# Side-chain swaps in a minibinder against a Streptomyces SMI1/KNR4 family protein

Target sequence: MTVHPADRSWQRIETWLAEHAPRTFDSLRPPASADAISAAADELRMKFPADLVESLRCHDGVSPGHGLFQFPGGDLPLGIDAILRRGRMDQQLWNRVGEDHPDETYWHPEFLMFADSNPPDGLVLDCREGATFGAVGTHLKRYPCRSPGPP

Starting binder: DEDEDDEYRYRIRRFVTSDGELVITITRVDADEDDDDDDDLNPREVELDPPATIGSPAQLLEFLAFILEANDEDLTPEDILKIFKRVMER

Folding the sequences together gives this model.
């Protein structure tokens, strides 16, 4: 009986939360469907890293409320419907702005926000094929706040 | 041009409120700073170094599992950083 690493970590987290932090435990939603995950990846024209898929197959984000489960740094996991909606918006924005300003490559259409706490801030997953596939980074909201005018 | 961990360290705090809510904060502190006054730190001021990469979603979940399972014994900031480094080396 082999359990995927993300599933094994979720089981450990769930066991602890159920005993010690039941409000936070109750915030975890049921699994996303495999069909919804696959459809979102197809629509965004992305390959999702396996551990994101396995994490969503454990919990499809968090429910509204307080005491919500958070990734380190305070970002809330997004459910697959929210991931898809955010991905559409980010790709549409990139197609409109990124193509007009190719030297400003602060985004890529295969970057995927999968957690946020105060949009547009959040955790971004690199879904590009290559050495950085599956890597997590932070959103670049800080660039607009730090550079309000042209250089 | 990478910063040394000795000059800056990360403080990770884990606690459960009376309402059963888990709170985890990660705060950057100076290495020489007095540890008396941790309650005033702003959790949103934590920036991970390097800013572009924290590993993978599975590593984040594994890190959380380790932090939670680090039971009632006092976890020092150094213990937490050792766990983080171990997870990130994979």
């Amino acid at each position: 009986m082999t359990v995927h690493p993300a599933d094994r970590s979720w089981q450990r987290i769930e066991t602890w939360l159920a005993e010690h932090a039941p409000r936070t435990f109750d915030s975890l939603r049921p699994p996303a469907s495999a069909d919804a995950i696959s459809a979102a990846a197809d629509e965004l024209r992305m390959k999702f890293p396996a551990d994101l898929v396995e994490s969503l197959r454990c919990h499809d984000g968090v429910s509204p409320g307080h005491g919500l489960f958070q990734f380190p740094g305070g970002d809330l996991p997004l459910g697959i419907d929210a991931i898809l909606r955010r991905g559409r918006m980010d790709q549409q924005l990139w197609n409109r702005v990124g193509e007009d300003h190719p030297d400003e490559t602060y985004w890529h259409p295969e970057f995927l926000m999968f957690a946020d706490s105060n949009p547009p801030d959040g955790l971004v997953l690199d879904c590009r094929e290559g050495a950085t596939f599956g890597a997590v980074g932070t959103h670049l909201k800080r660039y607009p706040c730090r550079s309000p005018g042209p250089p | 041009d990478e910063d040394e961990d000795d000059e800056y360290r990360y403080r990770i705090r884990r606690f459960v409120t009376s309402d059963g809510e888990l709170v985890i904060t990660i705060t950057r502190v100076d290495a020489d700073e007095d540890d008396d006054d941790d309650d005033d730190l702003n959790p949103r001021e934590v920036e991970l170094d390097p800013p572009a990469t924290i590993g993978s979603p599975a590593q984040l979940l594994e890190f959380l599992a380790f932090i939670l399972e680090a039971n009632d014994e006092d976890l020092t900031p150094e213990d937490i950083l050792k766990i983080f480094k171990r997870v990130m080396e994979r």

All structures and binding effects here are computed predictions that only experiments could confirm.

## Step 1: E21D and A58V

This pair is expected to hurt. On the binder's second strand, the shorter Asp21 loses glutamate's salt bridge to target Arg23. In the first helix, Val58 reaches target Pro5 and Ala6 but gives up a backbone hydrogen bond to Asp51. The starting design remains the parent, the best so far.

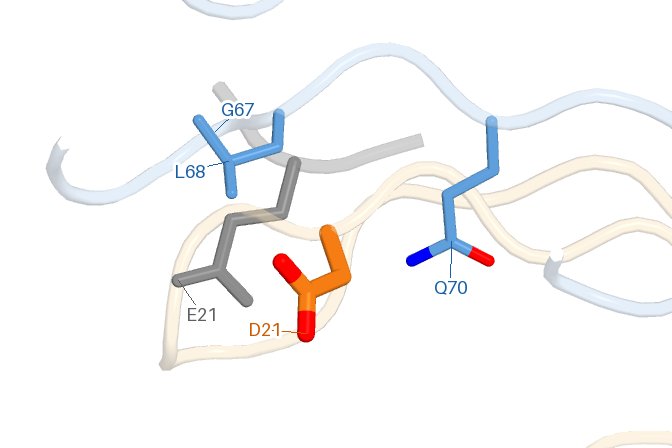
E21D near target Gly67, Leu68 and Gln70, with the old binder overlaid on the new pose (old side chain gray, new orange, target blue). Dashes in these pictures mark polar contacts in a single prediction; only those that persist from model to model count as bonds in the text.

## Step 2: R44M and L68D

The calculation strongly disfavors these swaps, and the binder cannot be placed reliably. Its loop residue Arg44 has no lasting target contact, whereas helical Leu68 rests against target Ile13 and Trp16. A charge on that hydrophobic patch is the likelier culprit.

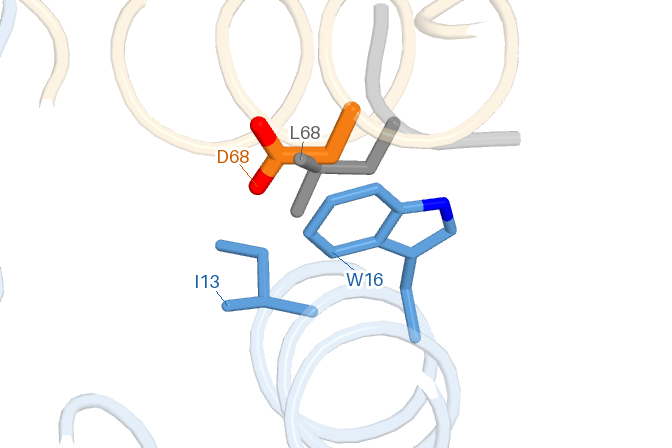
L68D beside target Ile13 and Trp16.

## Step 3: R44F and P51A

Predicted binding is essentially unchanged, so the parent stays. Binder position 44 remains off the interface, and Ala51 loses proline's faint contact with target Gly137 and Thr138. The binder moves, but these loop positions appear tolerant.

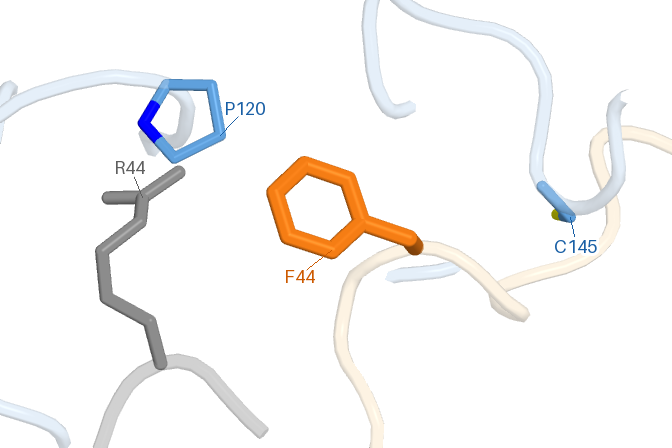
R44F with target Pro120 and Cys145, the old binder overlaid on the new pose.

## Step 4: G55L and L68K

This variant is less likely to bind, by the model. Binder Leu55 keeps glycine's backbone hydrogen bond to target Val136, while Lys68 holds target Trp16 but loses Ile13. The binder's first strand also loses contacts, at Arg14 and Val16. Lysine may be a poor substitute for leucine's branched hydrocarbon.

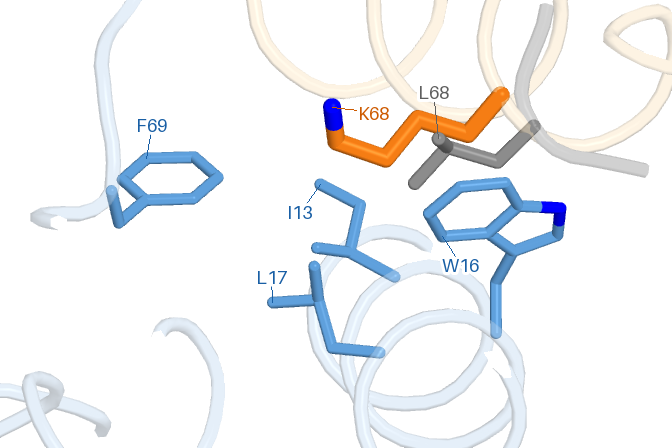
L68K among target Ile13, Trp16, Leu17 and Phe69.

## Step 5: R14M and E69D

These swaps are expected to hurt, and no dependable complex emerges. In the parent, Arg14 lies against target Trp16 and Glu69 forms a salt bridge with target Arg12. Methionine lacks arginine's flat charged group and aspartate has less reach, so either could be responsible.

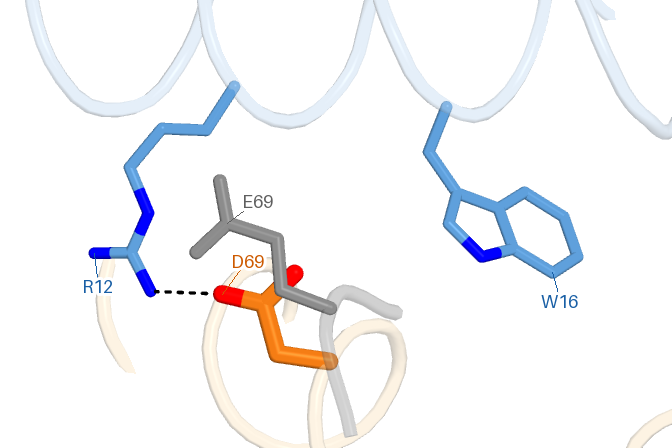
E69D near target Arg12 and Trp16.

## Step 6: P57L and E69A

The calculation is indifferent to this pair, and neither is kept. At the start of the binder's first helix, Leu57 trades target Leu125 and Val136 for Leu52 and Phe71. Ala69 cannot form the salt bridge to target Arg12, which looks dispensable in this combination.

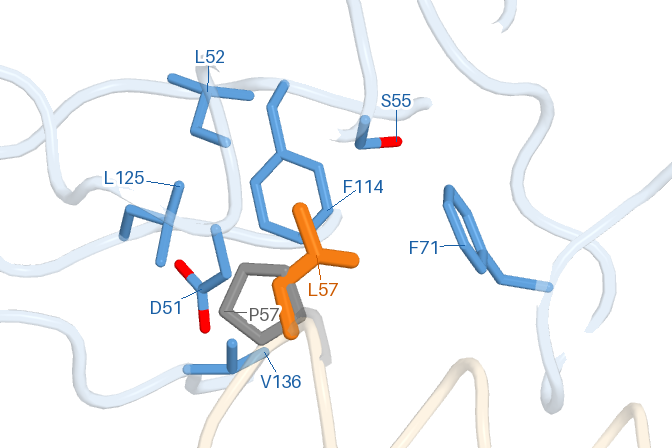
P57L among target Asp51, Leu52, Phe71, Phe114, Leu125 and Val136.

## Step 7: L61Q and E62D

By the model, this design is far less likely to bind, and its placement is uncertain. The parent's Leu61 nestles among target Ala6, Trp10, Ile13 and Phe71, while Glu62 only grazes Ser9 and Arg12. Burying a polar amide in that pocket is probably the larger cost.

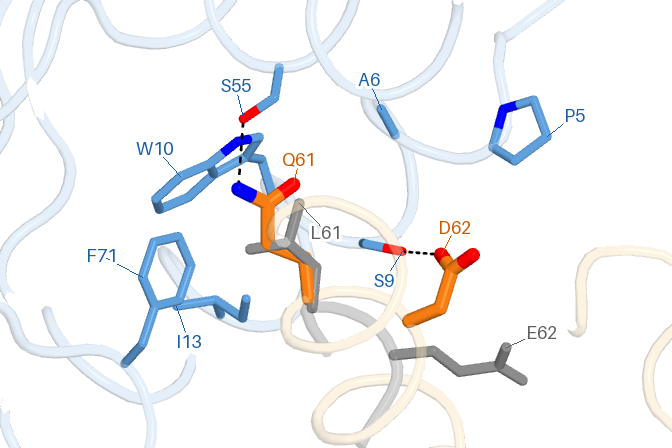
L61Q and E62D near target Ala6, Ser9, Trp10, Ile13 and Phe71.

## Step 8: D19W and F66K

These swaps are expected to make little difference and are dropped. Binder positions 19 and 66 just skim target Arg23 and Arg12, respectively, both before and after, which may explain why such different chemistry is tolerated.

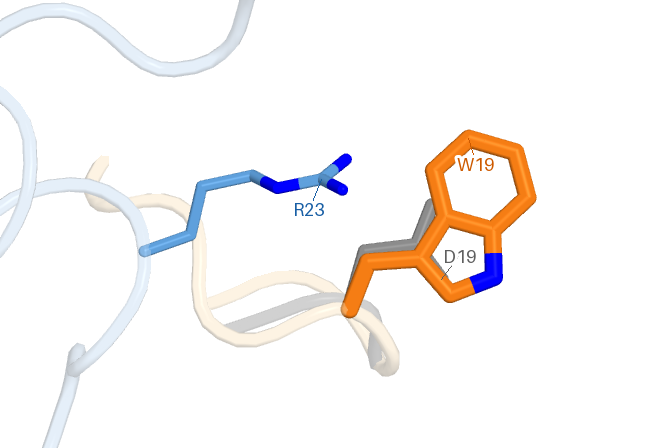
D19W beside target Arg23.

## Step 9: E47N and A58S

The calculation favors this pair, which becomes the parent. Binder Ser58 keeps the backbone hydrogen bond to target Asp51 and adds hydrogen bonding through its hydroxyl, a plausible source of the gain. Loop residue Asn47 only brushes target Leu140. As the binder resettles, its Gly20 also bonds to the backbone of target Thr24.

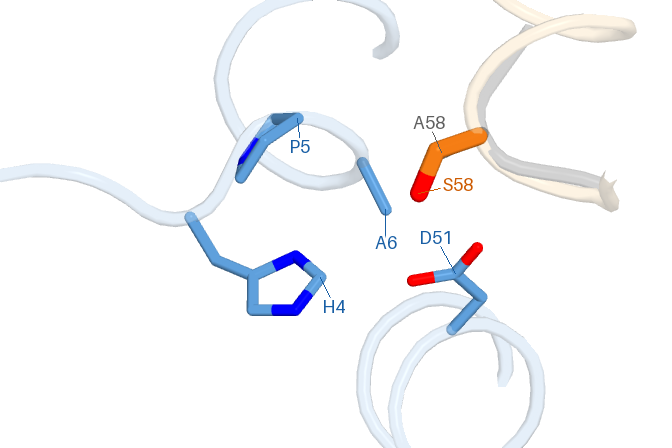
A58S near target His4, Pro5, Ala6 and Asp51.

## Step 10: P50M and E69A

This combination is expected to hurt badly. Binder Ala69 loses the salt bridge to target Arg12, and the binder shifts. Neither proline nor methionine at loop position 50 holds the target. Since E69A was tolerated in step 6, loss of proline's rigidity may contribute, though the swaps cannot be separated.

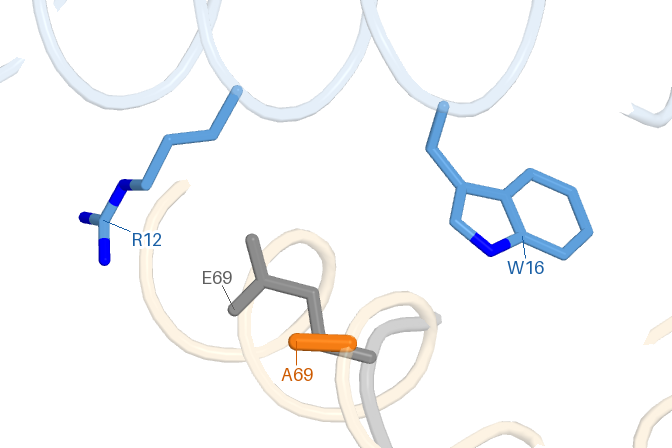
E69A near target Arg12 and Trp16.

## Step 11: P51G and T53R

The calculation disfavors these loop swaps. Binder Gly51 drifts from target Val136 and Gly137 toward Thr132, and Arg53 makes only glancing contact with target Ala135. Glycine may loosen the loop, but the contacts offer no clear explanation.

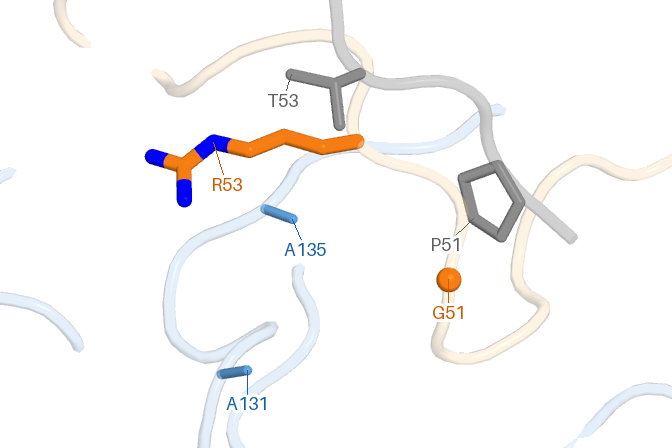
P51G and T53R near target Ala131 and Ala135, the old binder overlaid on the new pose.

## Step 12: L61F and K85R

This variant is much less likely to bind, by the model, which finds no convincing arrangement. Lys85, in the binder's second helix, is off the interface, so suspicion falls on Phe61. Its ring may be too bulky for the pocket that leucine fills beside target Trp10 and Phe71.

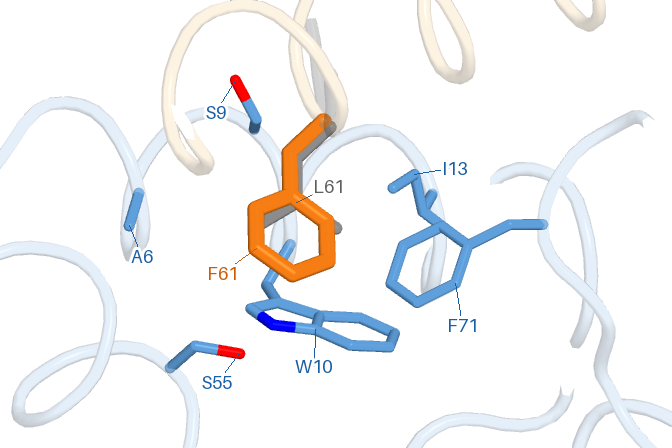
L61F among target Ala6, Ser9, Trp10, Ile13 and Phe71.

## Step 13: D19E and E89A

These swaps are expected to help, and both carry forward. Binder Glu19 touches target Arg23 as lightly as aspartate does, and position 89, in the second helix, stays clear of the target. Elsewhere, binder Val46 meets target Leu140 while other contacts fade, leaving the gain unexplained.

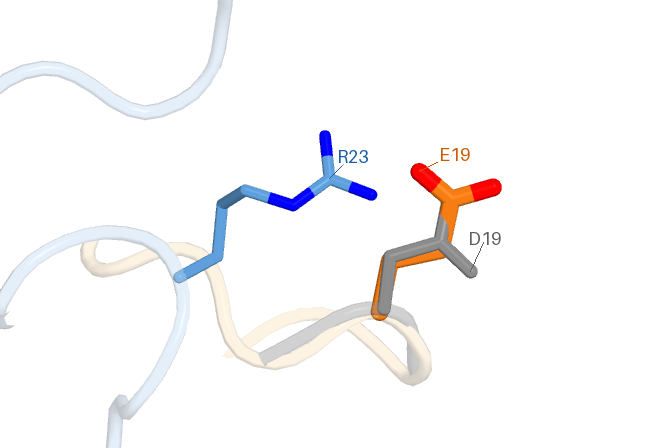
D19E beside target Arg23.

## Step 14: I54F and L64M

This design is more likely to bind, by the model, and becomes the parent. Binder Phe54 restores a backbone hydrogen bond to target Val136 that Ile54 had lost along the way. Met64 keeps leucine's target partners, Ile13, Phe69 and Pro72, perhaps fitting them better through its flexibility. Binder Ser58 also gains a hydrogen bond to target Ala6, while losing its backbone bond to Asp51. Neither swap can take sole credit.

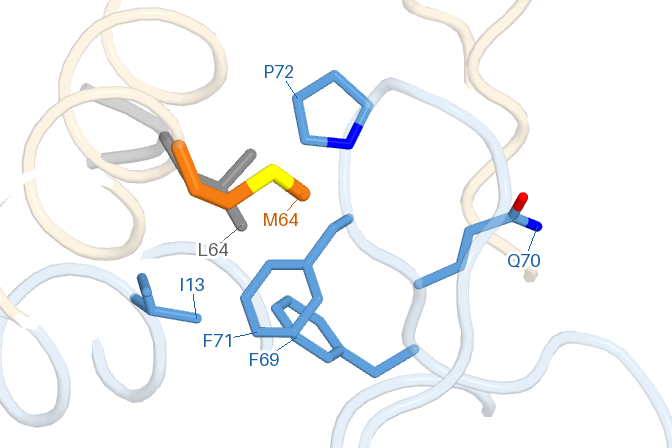
L64M among target Ile13, Phe69, Phe71 and Pro72.

## Step 15: I24F and T53R

The calculation finds no real advantage here, so the parent stands. On the binder's second strand, Phe24 reaches target Phe71 and Pro72, which isoleucine does not, but binder Phe63 loses Pro72, possibly cancelling the gain. Arg53, like threonine, only skirts target Val136 and Gly137.

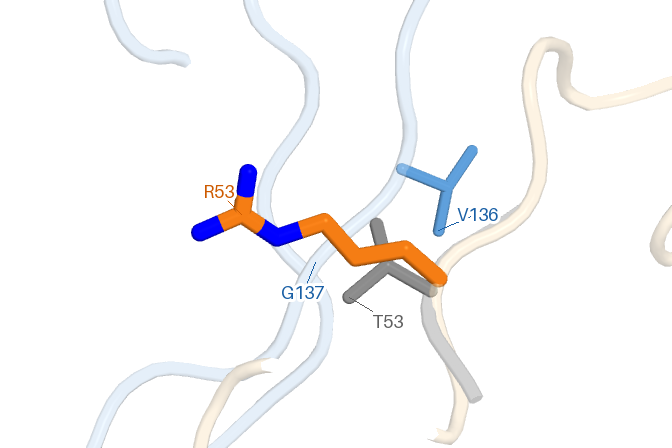
T53R near target Val136 and Gly137.

## Step 16: E21D and T53R

This variant is about as likely to bind as the parent, by the model, and is set aside. Unlike in step 1, binder Asp21 keeps the salt bridge to target Arg23, so the shorter acid can reach. Arg53 remains marginal.

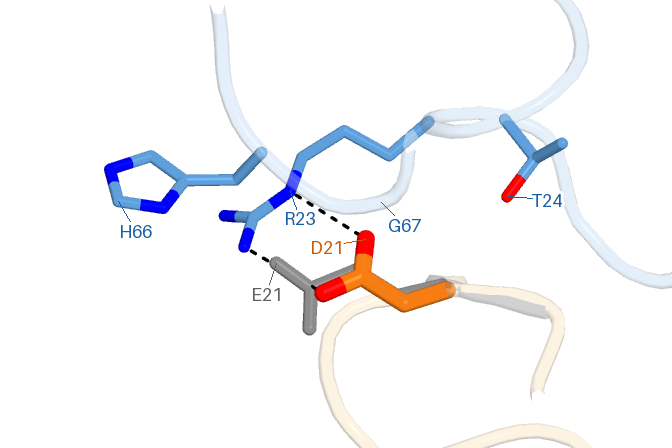
E21D near target Arg23, Thr24, His66 and Gly67.

## Step 17: T53R and P57L

The expected effect is neutral, and the parent is retained. Binder Arg53 gains a backbone hydrogen bond to target Val136, while Leu57 exchanges target Leu125 and Val136 for Leu52 and Phe114. Binder Ser56 and Ser58 lose hydrogen bonds to target Asp51 and Ala6, respectively, so gains and losses may balance.

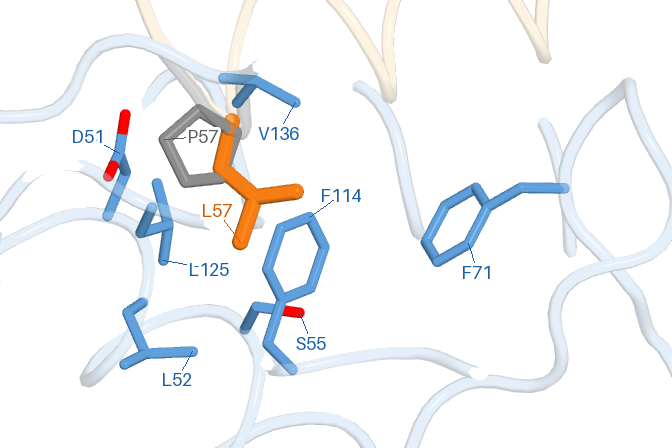
P57L among target Asp51, Leu52, Phe114, Leu125 and Val136.

## Step 18: E21D and G55S

The calculation again shows no clear change, and neither swap is adopted. Binder Asp21 preserves the salt bridge to target Arg23, and Ser55, like glycine, sits loosely beside target Phe133, Gly134 and Ala135.

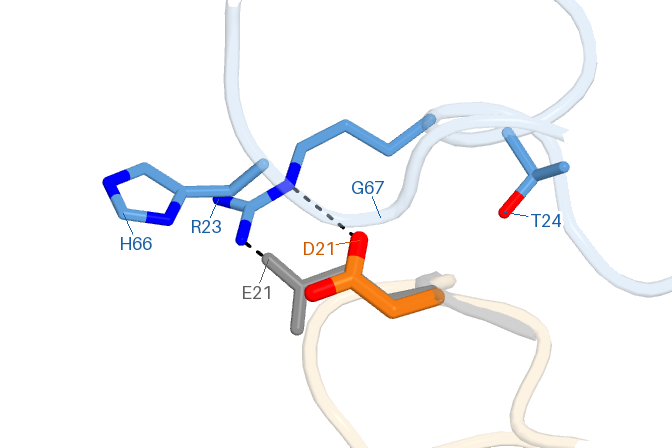
E21D beside target Arg23, Thr24, His66 and Gly67.

## The best design and what the target wants

The step 14 design is the best overall, carrying D19E, E47N, I54F, A58S, L64M and E89A. It is far more likely to bind than the start, by the model, and its interface is confidently predicted.

Final binder: DEDEDDEYRYRIRRFVTSEGELVITITRVDADEDDDDDDDLNPREVNLDPPATFGSPSQLLEFMAFILEANDEDLTPEDILKIFKRVMAR

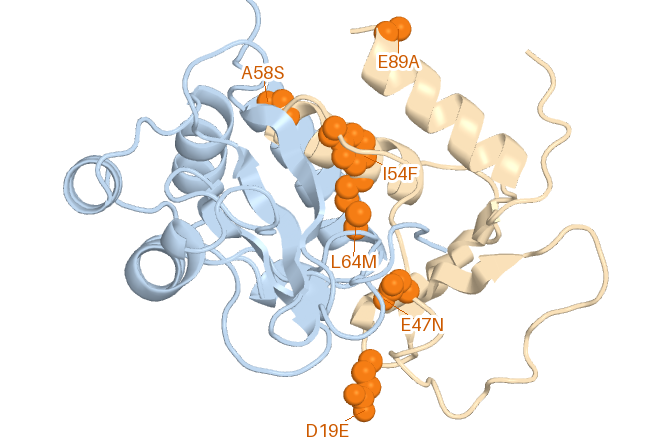
The final complex, with the target pale blue, the binder pale orange and changed side chains as orange spheres.

The predictions favor a hydrophobic face on the binder's first helix: leucine at 61 against target Trp10 and Phe71, methionine or leucine at 64 against Ile13, Phe69 and Pro72, and leucine at 68 against Ile13 and Trp16. Strand residues Arg14, Val16 and Leu22 also cover target Trp16.

Around this core, they favor a small hydroxyl at binder position 58 for target Asp51, an acid at 21 for Arg23, and backbone pairing from Gly20 to Arg23 and Thr24 and from Phe54 to Val136. Glutamate at 69 complements target Arg12, though it is not always required.

The changes to avoid, each seen only alongside another swap, are a polar or aromatic residue at binder position 61, a charge at 68, and flexible replacements for the loop prolines at 50 and 51.